Mutating a nanobody against a tail assembly chaperone

The target was a tail assembly chaperone: MATTSTPAAAPGFGRAIDTLIRAANFTPIKQEVTLADGSEFSFYATPLKAIEREKAQKDAKTDGANDFAMQLLINKAQNENGEQIFKAGDIPALKREIEDEDLQKLILCVLKPRGESGDKQPDMKSAKD

The binder began as this nanobody: QVQLVESGGGLVQAGGSLRLSCAASGSIANFWFLGWYRQAPGKERELVAAIINGGTLIYADSVKGRFTISRDNAKNTVYLQMNSLKPEDTAVYYCNFLTISSGGGGLEITDYWGKGTPVTVSS

Structure prediction before any mutation:
């Protein structure tokens, strides 16, 4: 009696990890924010990687969602050259000296970077599916 | 797992109004982000309006003064009231909710999307 099982794919052929790596795009995306006083502020953010989420959790040293979100801002907000623009020492000023509306807008930009170039938004799926 | 269902889209004349609804299958009270995006043909998806961290409201400049986001926690529903509609508001509108919650190994970010509801504003 013949079997009709499908043979396994050859090793190395069409590996899923290679497809996922090729699909990723971590080019910094310019984020523009209108502050509460009407002025414009900009910086750059990249799509979130799993290791960055884990690092922010560790660096925040708490289980609080707001502390975690703040730490993501510190760790991920960058200039065009990929240089971090905030440091951990800025957290007290961010909490005490910045309008909360402005702070929440900045955090949103690192959680959900908006794609202004029009090319890709790897962390955010369009609801086209 | 939370499922999101949009409704309220359709065809409307310029100057008209529509109210979009996004009904969630579970509580929305503690979500960090409750928002609406839109994508017009041939254009990038853009944020339209959001409620962030339980209270901060954000609007795209192009809709300020015309659109209002609100929520009804008892119905687990977020609304987008769209007034003074213009042809450039024509797009598919998507609701998007984000939570930051404890998992077994730490905090997790979970992003939920609806399937979208089309809005056409005729001149």
């Amino acid at each position: 009696m013949a079997t009709t099982s499908t043979p396994a794919a050859a090793p190395g052929f069409g590996r899923a990890i290679d497809t996922l790596i090729r699909a990723a795009n971590f080019t910094p995306i310019k984020q523009e924010v209108t502050l509460a006083d009407g002025s414009e502020f900009s910086f750059y953010a990249t799509p979130l990687k799993a290791i960055e989420r884990e690092k922010a959790q560790k660096d925040a040293k708490t289980d609080g969602a707001n502390d975690f979100a703040m730490q993501l801002l510190i760790n991920k907000a960058q200039n065009e050259n990929g240089e971090q623009i905030f440091k951990a020492g800025d957290i007290p000023a961010l909490k005490r000296e910045i309008e909360d509306e402005d702070l929440q807008k900045l955090i949103l930009c690192v959680l959900k970077p908006r794609g202004e170039s029009g090319d890709k938004q790897p962390d955010m799926k369009s609801a086209k599916d | 797992q939370v499922q999101l269902v949009e409704s309220g889209g359709g065809l409307v004349q310029a100057g008209g109004s529509l109210r979009l609804s996004c009904a969630a299958s579970g509580s929305i009270a503690n979500f960090w982000f409750l928002g609406w995006y839109r994508q017009a043909p041939g254009k990038e998806r853009e944020l339209v309006a959001a409620i962030i961290n339980g209270g901060t409201l954000i609007y795209a400049d192009s809709v300020k003064g015309r659109f209002t986001i609100s929520r009804d926690n008892a119905k687990n529903t977020v609304y987008l009231q769209m007034n003074s509609l213009k042809p450039e508001d024509t797009a598919v509108y998507y609701c998007n909710f984000l939570t930051i919650s404890s998992g077994g190994g730490g905090l997790e970010i979970t992003d939920y999307w609806g399937k979208g509801t089309p809005v056409t504003v005729s001149s």

The site was largely helical. The target's Phe68, Ile107, Leu108 and Leu111 offered a hydrophobic surface, alongside polar and charged residues such as Arg53, Asn66, Gln104 and Lys112. Numbering runs sequentially along each chain and follows no antibody scheme.

All structures and outcomes were computed rather than measured, with each effect judged by comparing predicted interfaces. Every mutant carried one nanobody mutation, made on the running best and compared with it.

Asn53 to Leu, in CDR2, was predicted to be harmful. The asparagine had hydrogen-bonded to the target's Asn66 and Gln104, whereas leucine managed only a backbone hydrogen bond to Gln104. Its hydrocarbon side chain probably suited these polar neighbours poorly.

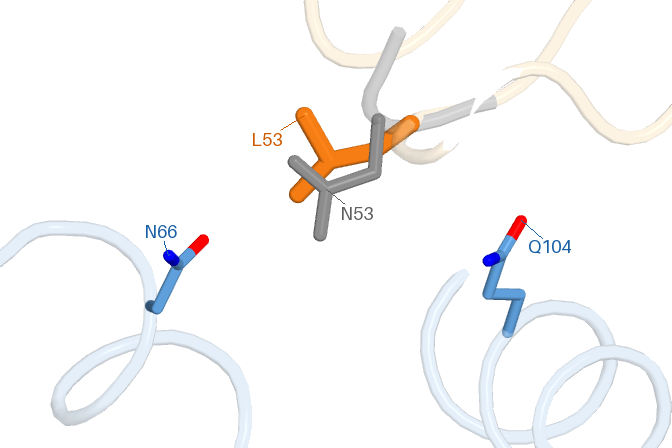
Asn53 to Leu, with the old side chain in gray, the new one in orange and the target's Asn66 and Gln104 in blue. Each close-up shows one of several predicted models, with close polar atoms joined by dashes; the description keeps to bonds found in a majority of the models.

Ile52 to Ala, also in CDR2, was predicted to be harmless but no better, and was not kept. Isoleucine had rested on the target's Leu108, while alanine met Gln104 in a shifted pose. The binder's Phe33 took over contacts with the target's Ile107 and Leu111 from its neighbour Trp32, a rearrangement that may have offset the smaller side chain.

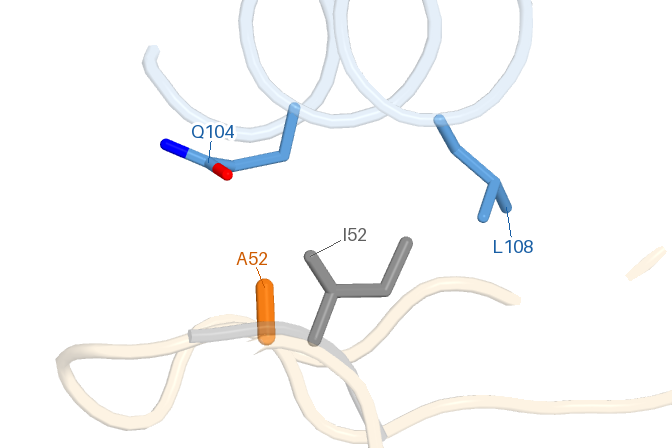
Ile52 to Ala, with the target's Gln104 and Leu108.

Leu98 to Gln, in CDR3, underperformed badly in silico. Leucine had lain against the target's Lys112, and the mutant could not be placed reliably on the target. Lysine has a long hydrocarbon stem beneath its charge, which may favor a nonpolar partner here.

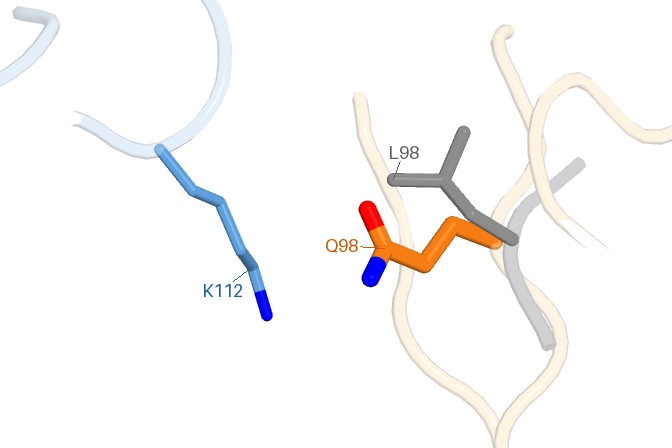
Leu98 to Gln, with the target's Lys112.

Changing CDR3's Ile100 to Met was predicted to be harmful. Methionine kept isoleucine's contacts with the target's Ala65 and Phe68 and added Leu111, so the contacts alone did not explain the loss. A flexible chain may have been costlier to hold in place than a compact, branched one.

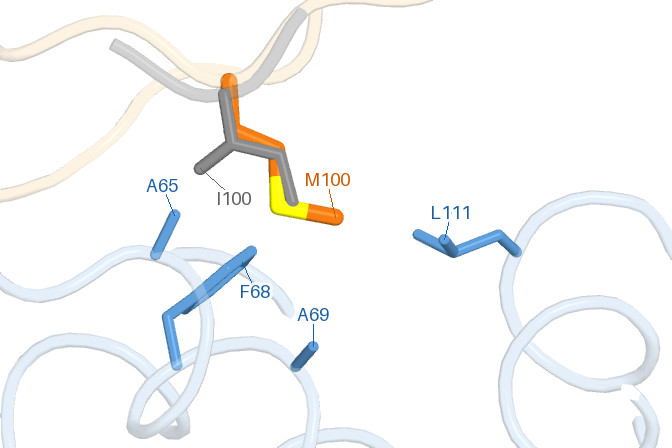
Ile100 to Met, with the target's Ala65, Phe68, Ala69 and Leu111.

In CDR1, Trp32 to Ser was predicted to be very harmful. The tryptophan had covered the target's Ile107, Leu108 and Leu111, and with serine no dependable pose emerged. A small polar side chain presumably could not replace that broad hydrophobic face.

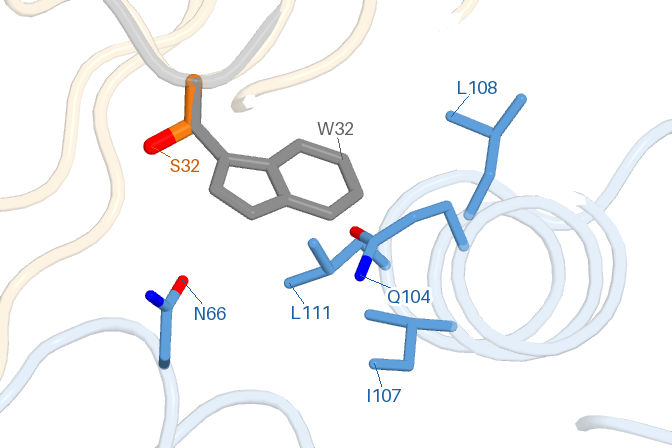
Trp32 to Ser, laid onto the earlier design's pose, with the target's Asn66, Gln104, Ile107, Leu108 and Leu111.

The CDR3 mutant Ile100 to Trp underperformed by a wide margin in silico. The ring reached the target's Ala69 and Leu111 as well as Ala65 and Phe68, but the binder's Phe33 and Leu98 both lost touch with the target's Lys112. The extra bulk seemed to buy local contacts at the expense of packing elsewhere.

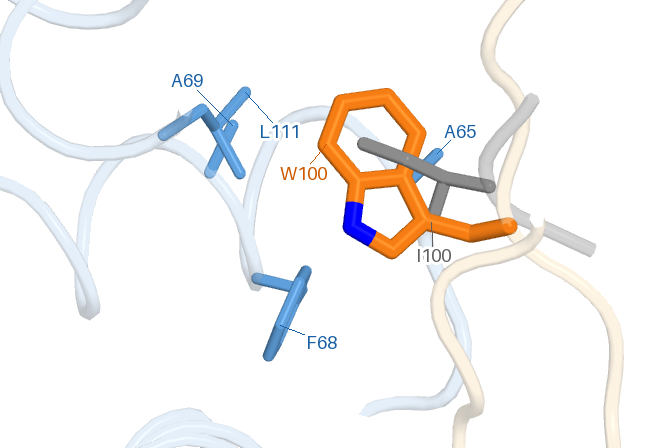
Ile100 to Trp, with the target's Ala65, Phe68, Ala69 and Leu111.

Glu108 to Tyr, further along CDR3, outperformed the starting design in silico and became the running best. Glutamate had made no lasting contact, whereas tyrosine settled against the target's Arg53. Aromatic rings pair well with arginine's flat, charged end, which plausibly outweighed a lost contact between the binder's Leu107 and the target's Asp63.

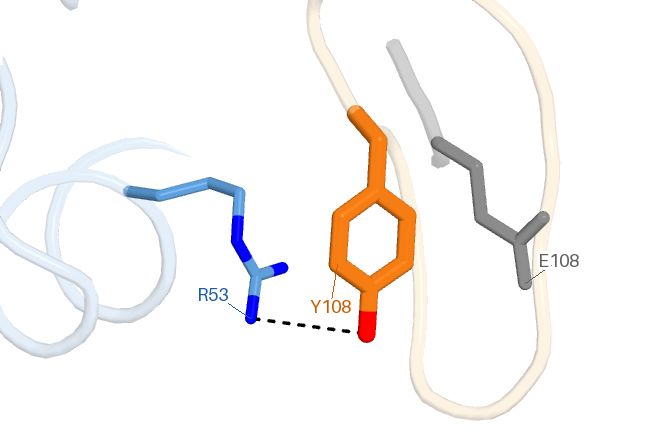
Glu108 to Tyr, with the target's Arg53.

Mutating the new Tyr108 to Asp was predicted to be harmful, so tyrosine stayed. The pose shifted, and aspartate only grazed the target's Arg53. An acid might look like arginine's natural partner, but neither acid at this position engaged it well, suggesting that the ring's surface mattered more than opposite charge.

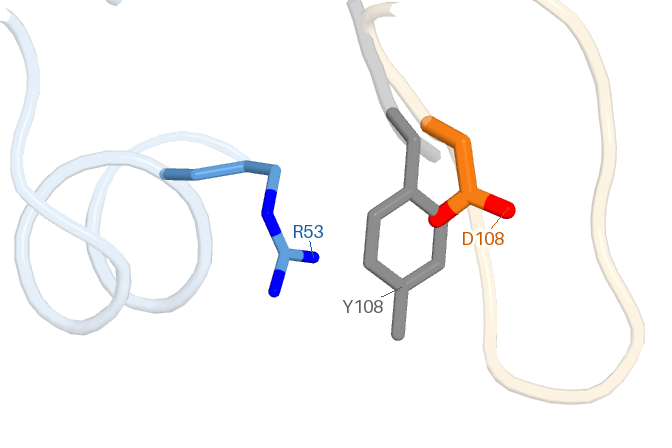
Tyr108 to Asp, with the target's Arg53.

Leu98 to Asn, in CDR3, was predicted to be strongly harmful. In the running best, leucine sat against the target's Leu111 and Lys112, and the mutant had no trustworthy placement. As with glutamine, an amide appeared to be a poor substitute for nonpolar packing.

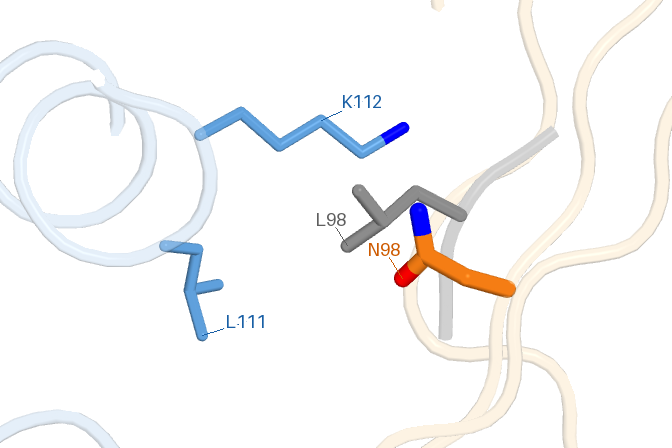
Leu98 to Asn, with the target's Leu111 and Lys112.

Near the end of CDR3, Asp111 to Tyr underperformed in silico. Aspartate had formed a salt bridge with the target's Lys112. In a shifted pose, tyrosine leaned on that lysine and on the target's Leu111, and hydrogen-bonded to the leucine's backbone. These contacts apparently did not repay the lost charge pair.

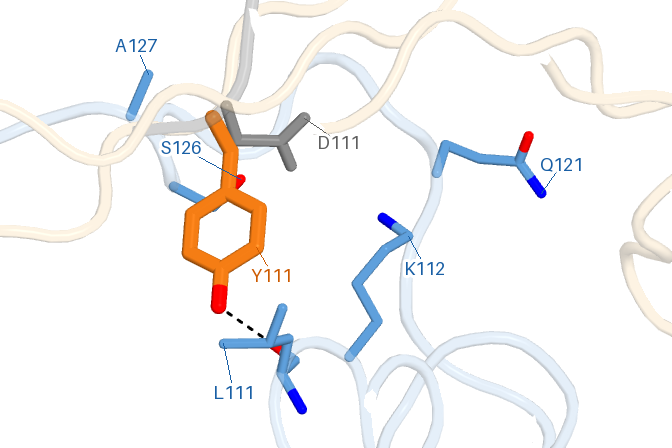
Asp111 to Tyr, with target residues including Leu111 and Lys112.

Asn53 to Ser, in CDR2, was predicted to be helpful and joined Tyr108 in the running best. Like asparagine, serine hydrogen-bonded to the target's Gln104. The binder's Ile52 also gained contact with the target's Leu108, and the binder's Gly105 made a backbone hydrogen bond to the target's Arg53. A smaller side chain that remained polar may have let the loops seat better.

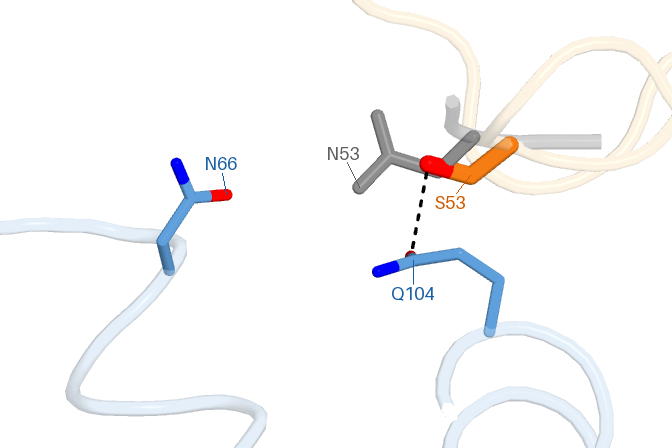
Asn53 to Ser, with the target's Asn66 and Gln104.

Thr56 to Ile, in the same loop, came out about even in silico and was not carried forward. Isoleucine kept threonine's contact with the target's Glu101 and added Gln104 and Ser126. These partners are all polar, so extra hydrocarbon may have had little to gain.

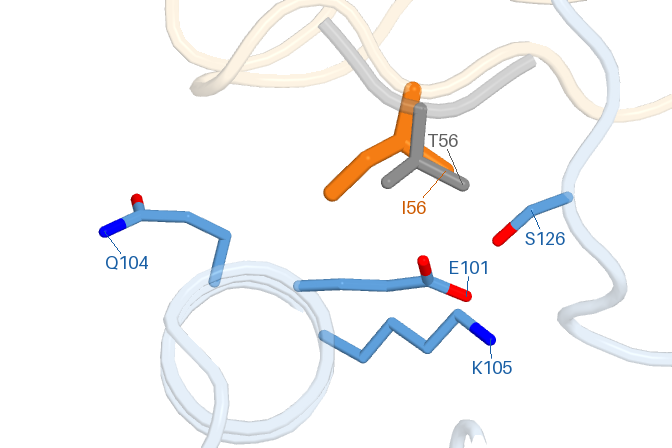
Thr56 to Ile, with the target's Glu101, Gln104, Lys105 and Ser126.

Gly106 to Arg, in CDR3, underperformed severely in silico. Glycine had only brushed the target's Gln57. Arginine formed a salt bridge with the target's Glu54 but also came close to the positive Arg53, and the pose shifted, shedding contacts with the target's Lys112, Lys120 and Pro122. Repulsion, bulk or the loss of glycine's flexibility could each have contributed.

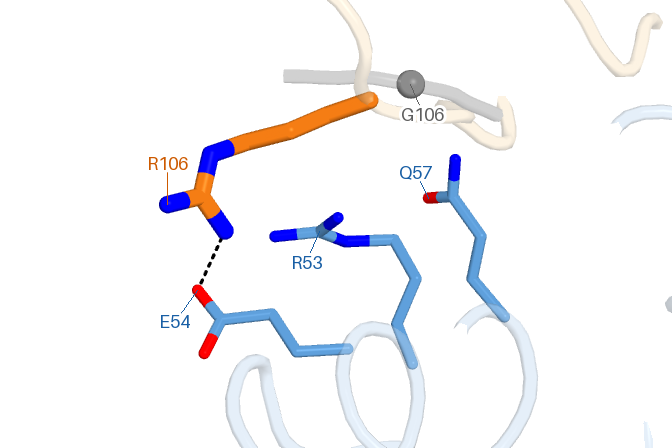
Gly106 to Arg, with the target's Arg53, Glu54 and Gln57.

Back in CDR1, Trp32 to Ile was predicted to be harmful. Tryptophan had spanned the target's Asn66, Ala69, Ile107 and Leu111, of which isoleucine reached only Leu111. Together with the serine mutant, this suggested that the position needed size as well as hydrophobicity.

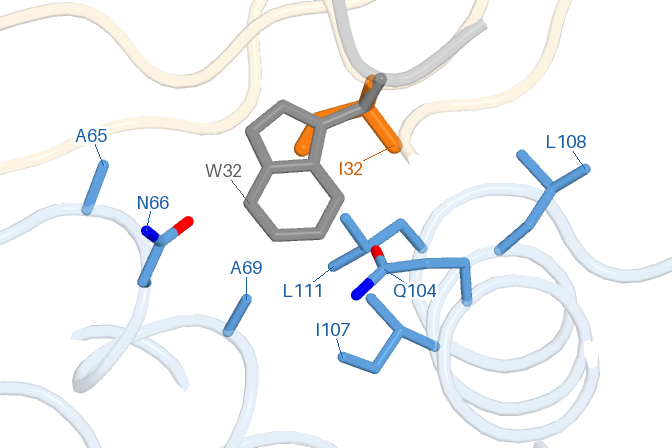
Trp32 to Ile, with target residues including Asn66, Ala69, Ile107 and Leu111.

The CDR2 mutation Tyr59 to Phe underperformed in silico. Tyrosine had made marginal contact with the target's Asp123, and phenylalanine made similarly faint contact with Lys105. The contacts did not explain why removing the hydroxyl mattered.

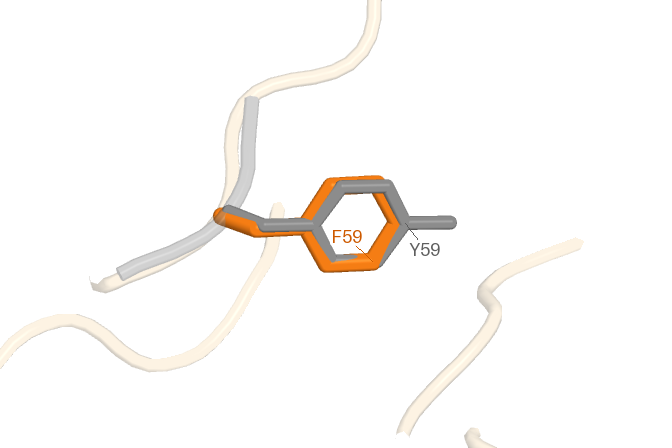
Tyr59 to Phe, with the old binder laid onto the new pose and no target residue near enough to draw.

Asp111 to Ser, in CDR3, was predicted to be very harmful. The salt bridge to the target's Lys112 vanished, and serine found no stable partner. The pose moved, and although the binder's Tyr37 gained a hydrogen bond to that lysine, its Phe33 let go of it. Both neutral replacements at this position pointed to the value of the negative charge.

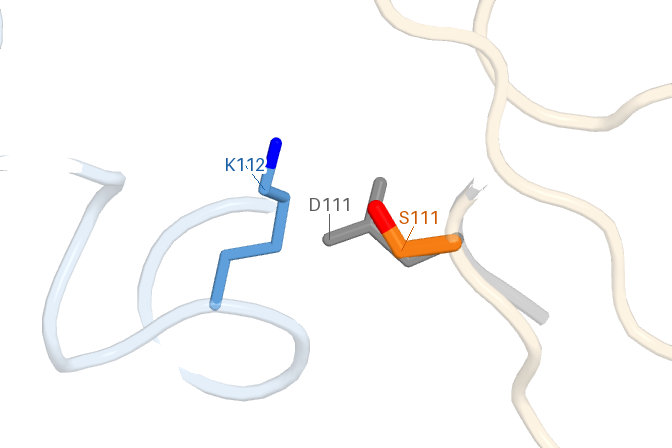
Asp111 to Ser, with the target's Lys112.

Gly54 to Glu, in CDR2, underperformed heavily in silico. Glycine had skimmed the target's Asp100 and Gln104, while glutamate hydrogen-bonded to Asn66 in a shifted pose that lost contacts with the target's Lys105, Lys112 and Lys120. A long acid may have been hard to accommodate near Asp100, or the loop may have needed glycine's backbone freedom.

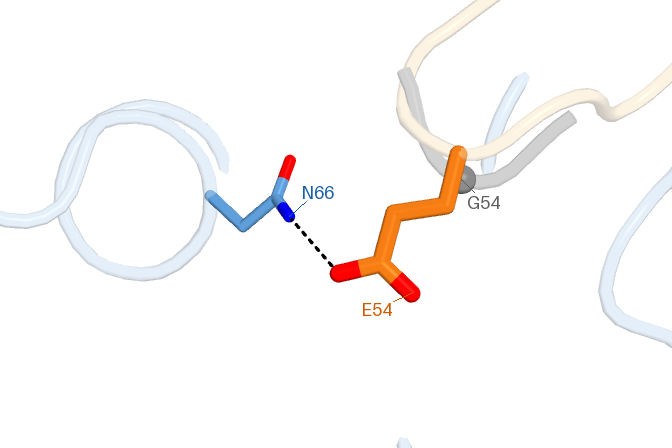
Gly54 to Glu, with the old binder laid onto the new pose and the target's Asn66 shown.

The overall best design combined Glu108 to Tyr with Asn53 to Ser. It far outperformed the starting nanobody in silico, and its interface was predicted with confidence.

Its sequence was: QVQLVESGGGLVQAGGSLRLSCAASGSIANFWFLGWYRQAPGKERELVAAIISGGTLIYADSVKGRFTISRDNAKNTVYLQMNSLKPEDTAVYYCNFLTISSGGGGLYITDYWGKGTPVTVSS

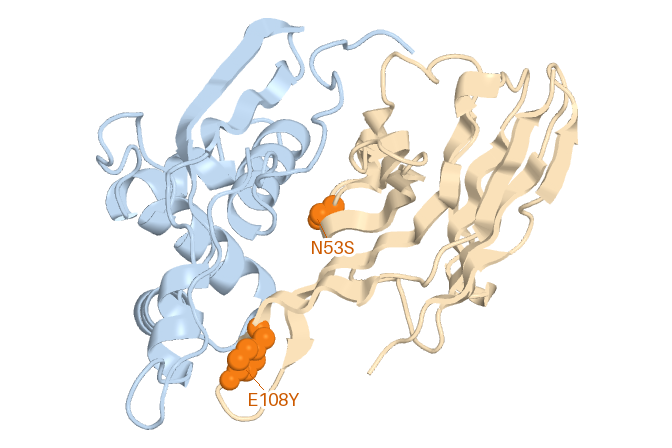
The final complex, with the target in pale blue, the binder in pale orange and the side chains that differ from the start as orange spheres.

For this target, the predictions favored a binder that covered the hydrophobic helical surface with side chains of well-matched size: a broad aromatic at position 32, a nonpolar leucine at 98 and a compact, branched isoleucine at 100. Around these, they favored an acid at binder position 111 to pair with the target's Lys112, an aromatic ring at 108 against the target's Arg53, and a small hydrogen-bonding residue at 53 facing the target's Gln104. Binder positions 52 and 56 each tolerated the one substitution tried.

The predictions argued against shrinking the binder's Trp32, putting amides at 98, placing longer or bulkier residues at 100, neutralizing Asp111, removing the hydroxyl of Tyr59, or replacing Gly54 and Gly106 with long charged side chains. Several mutants gained contacts and still fared worse, so a new contact is best weighed against the packing and charge pairs it might displace.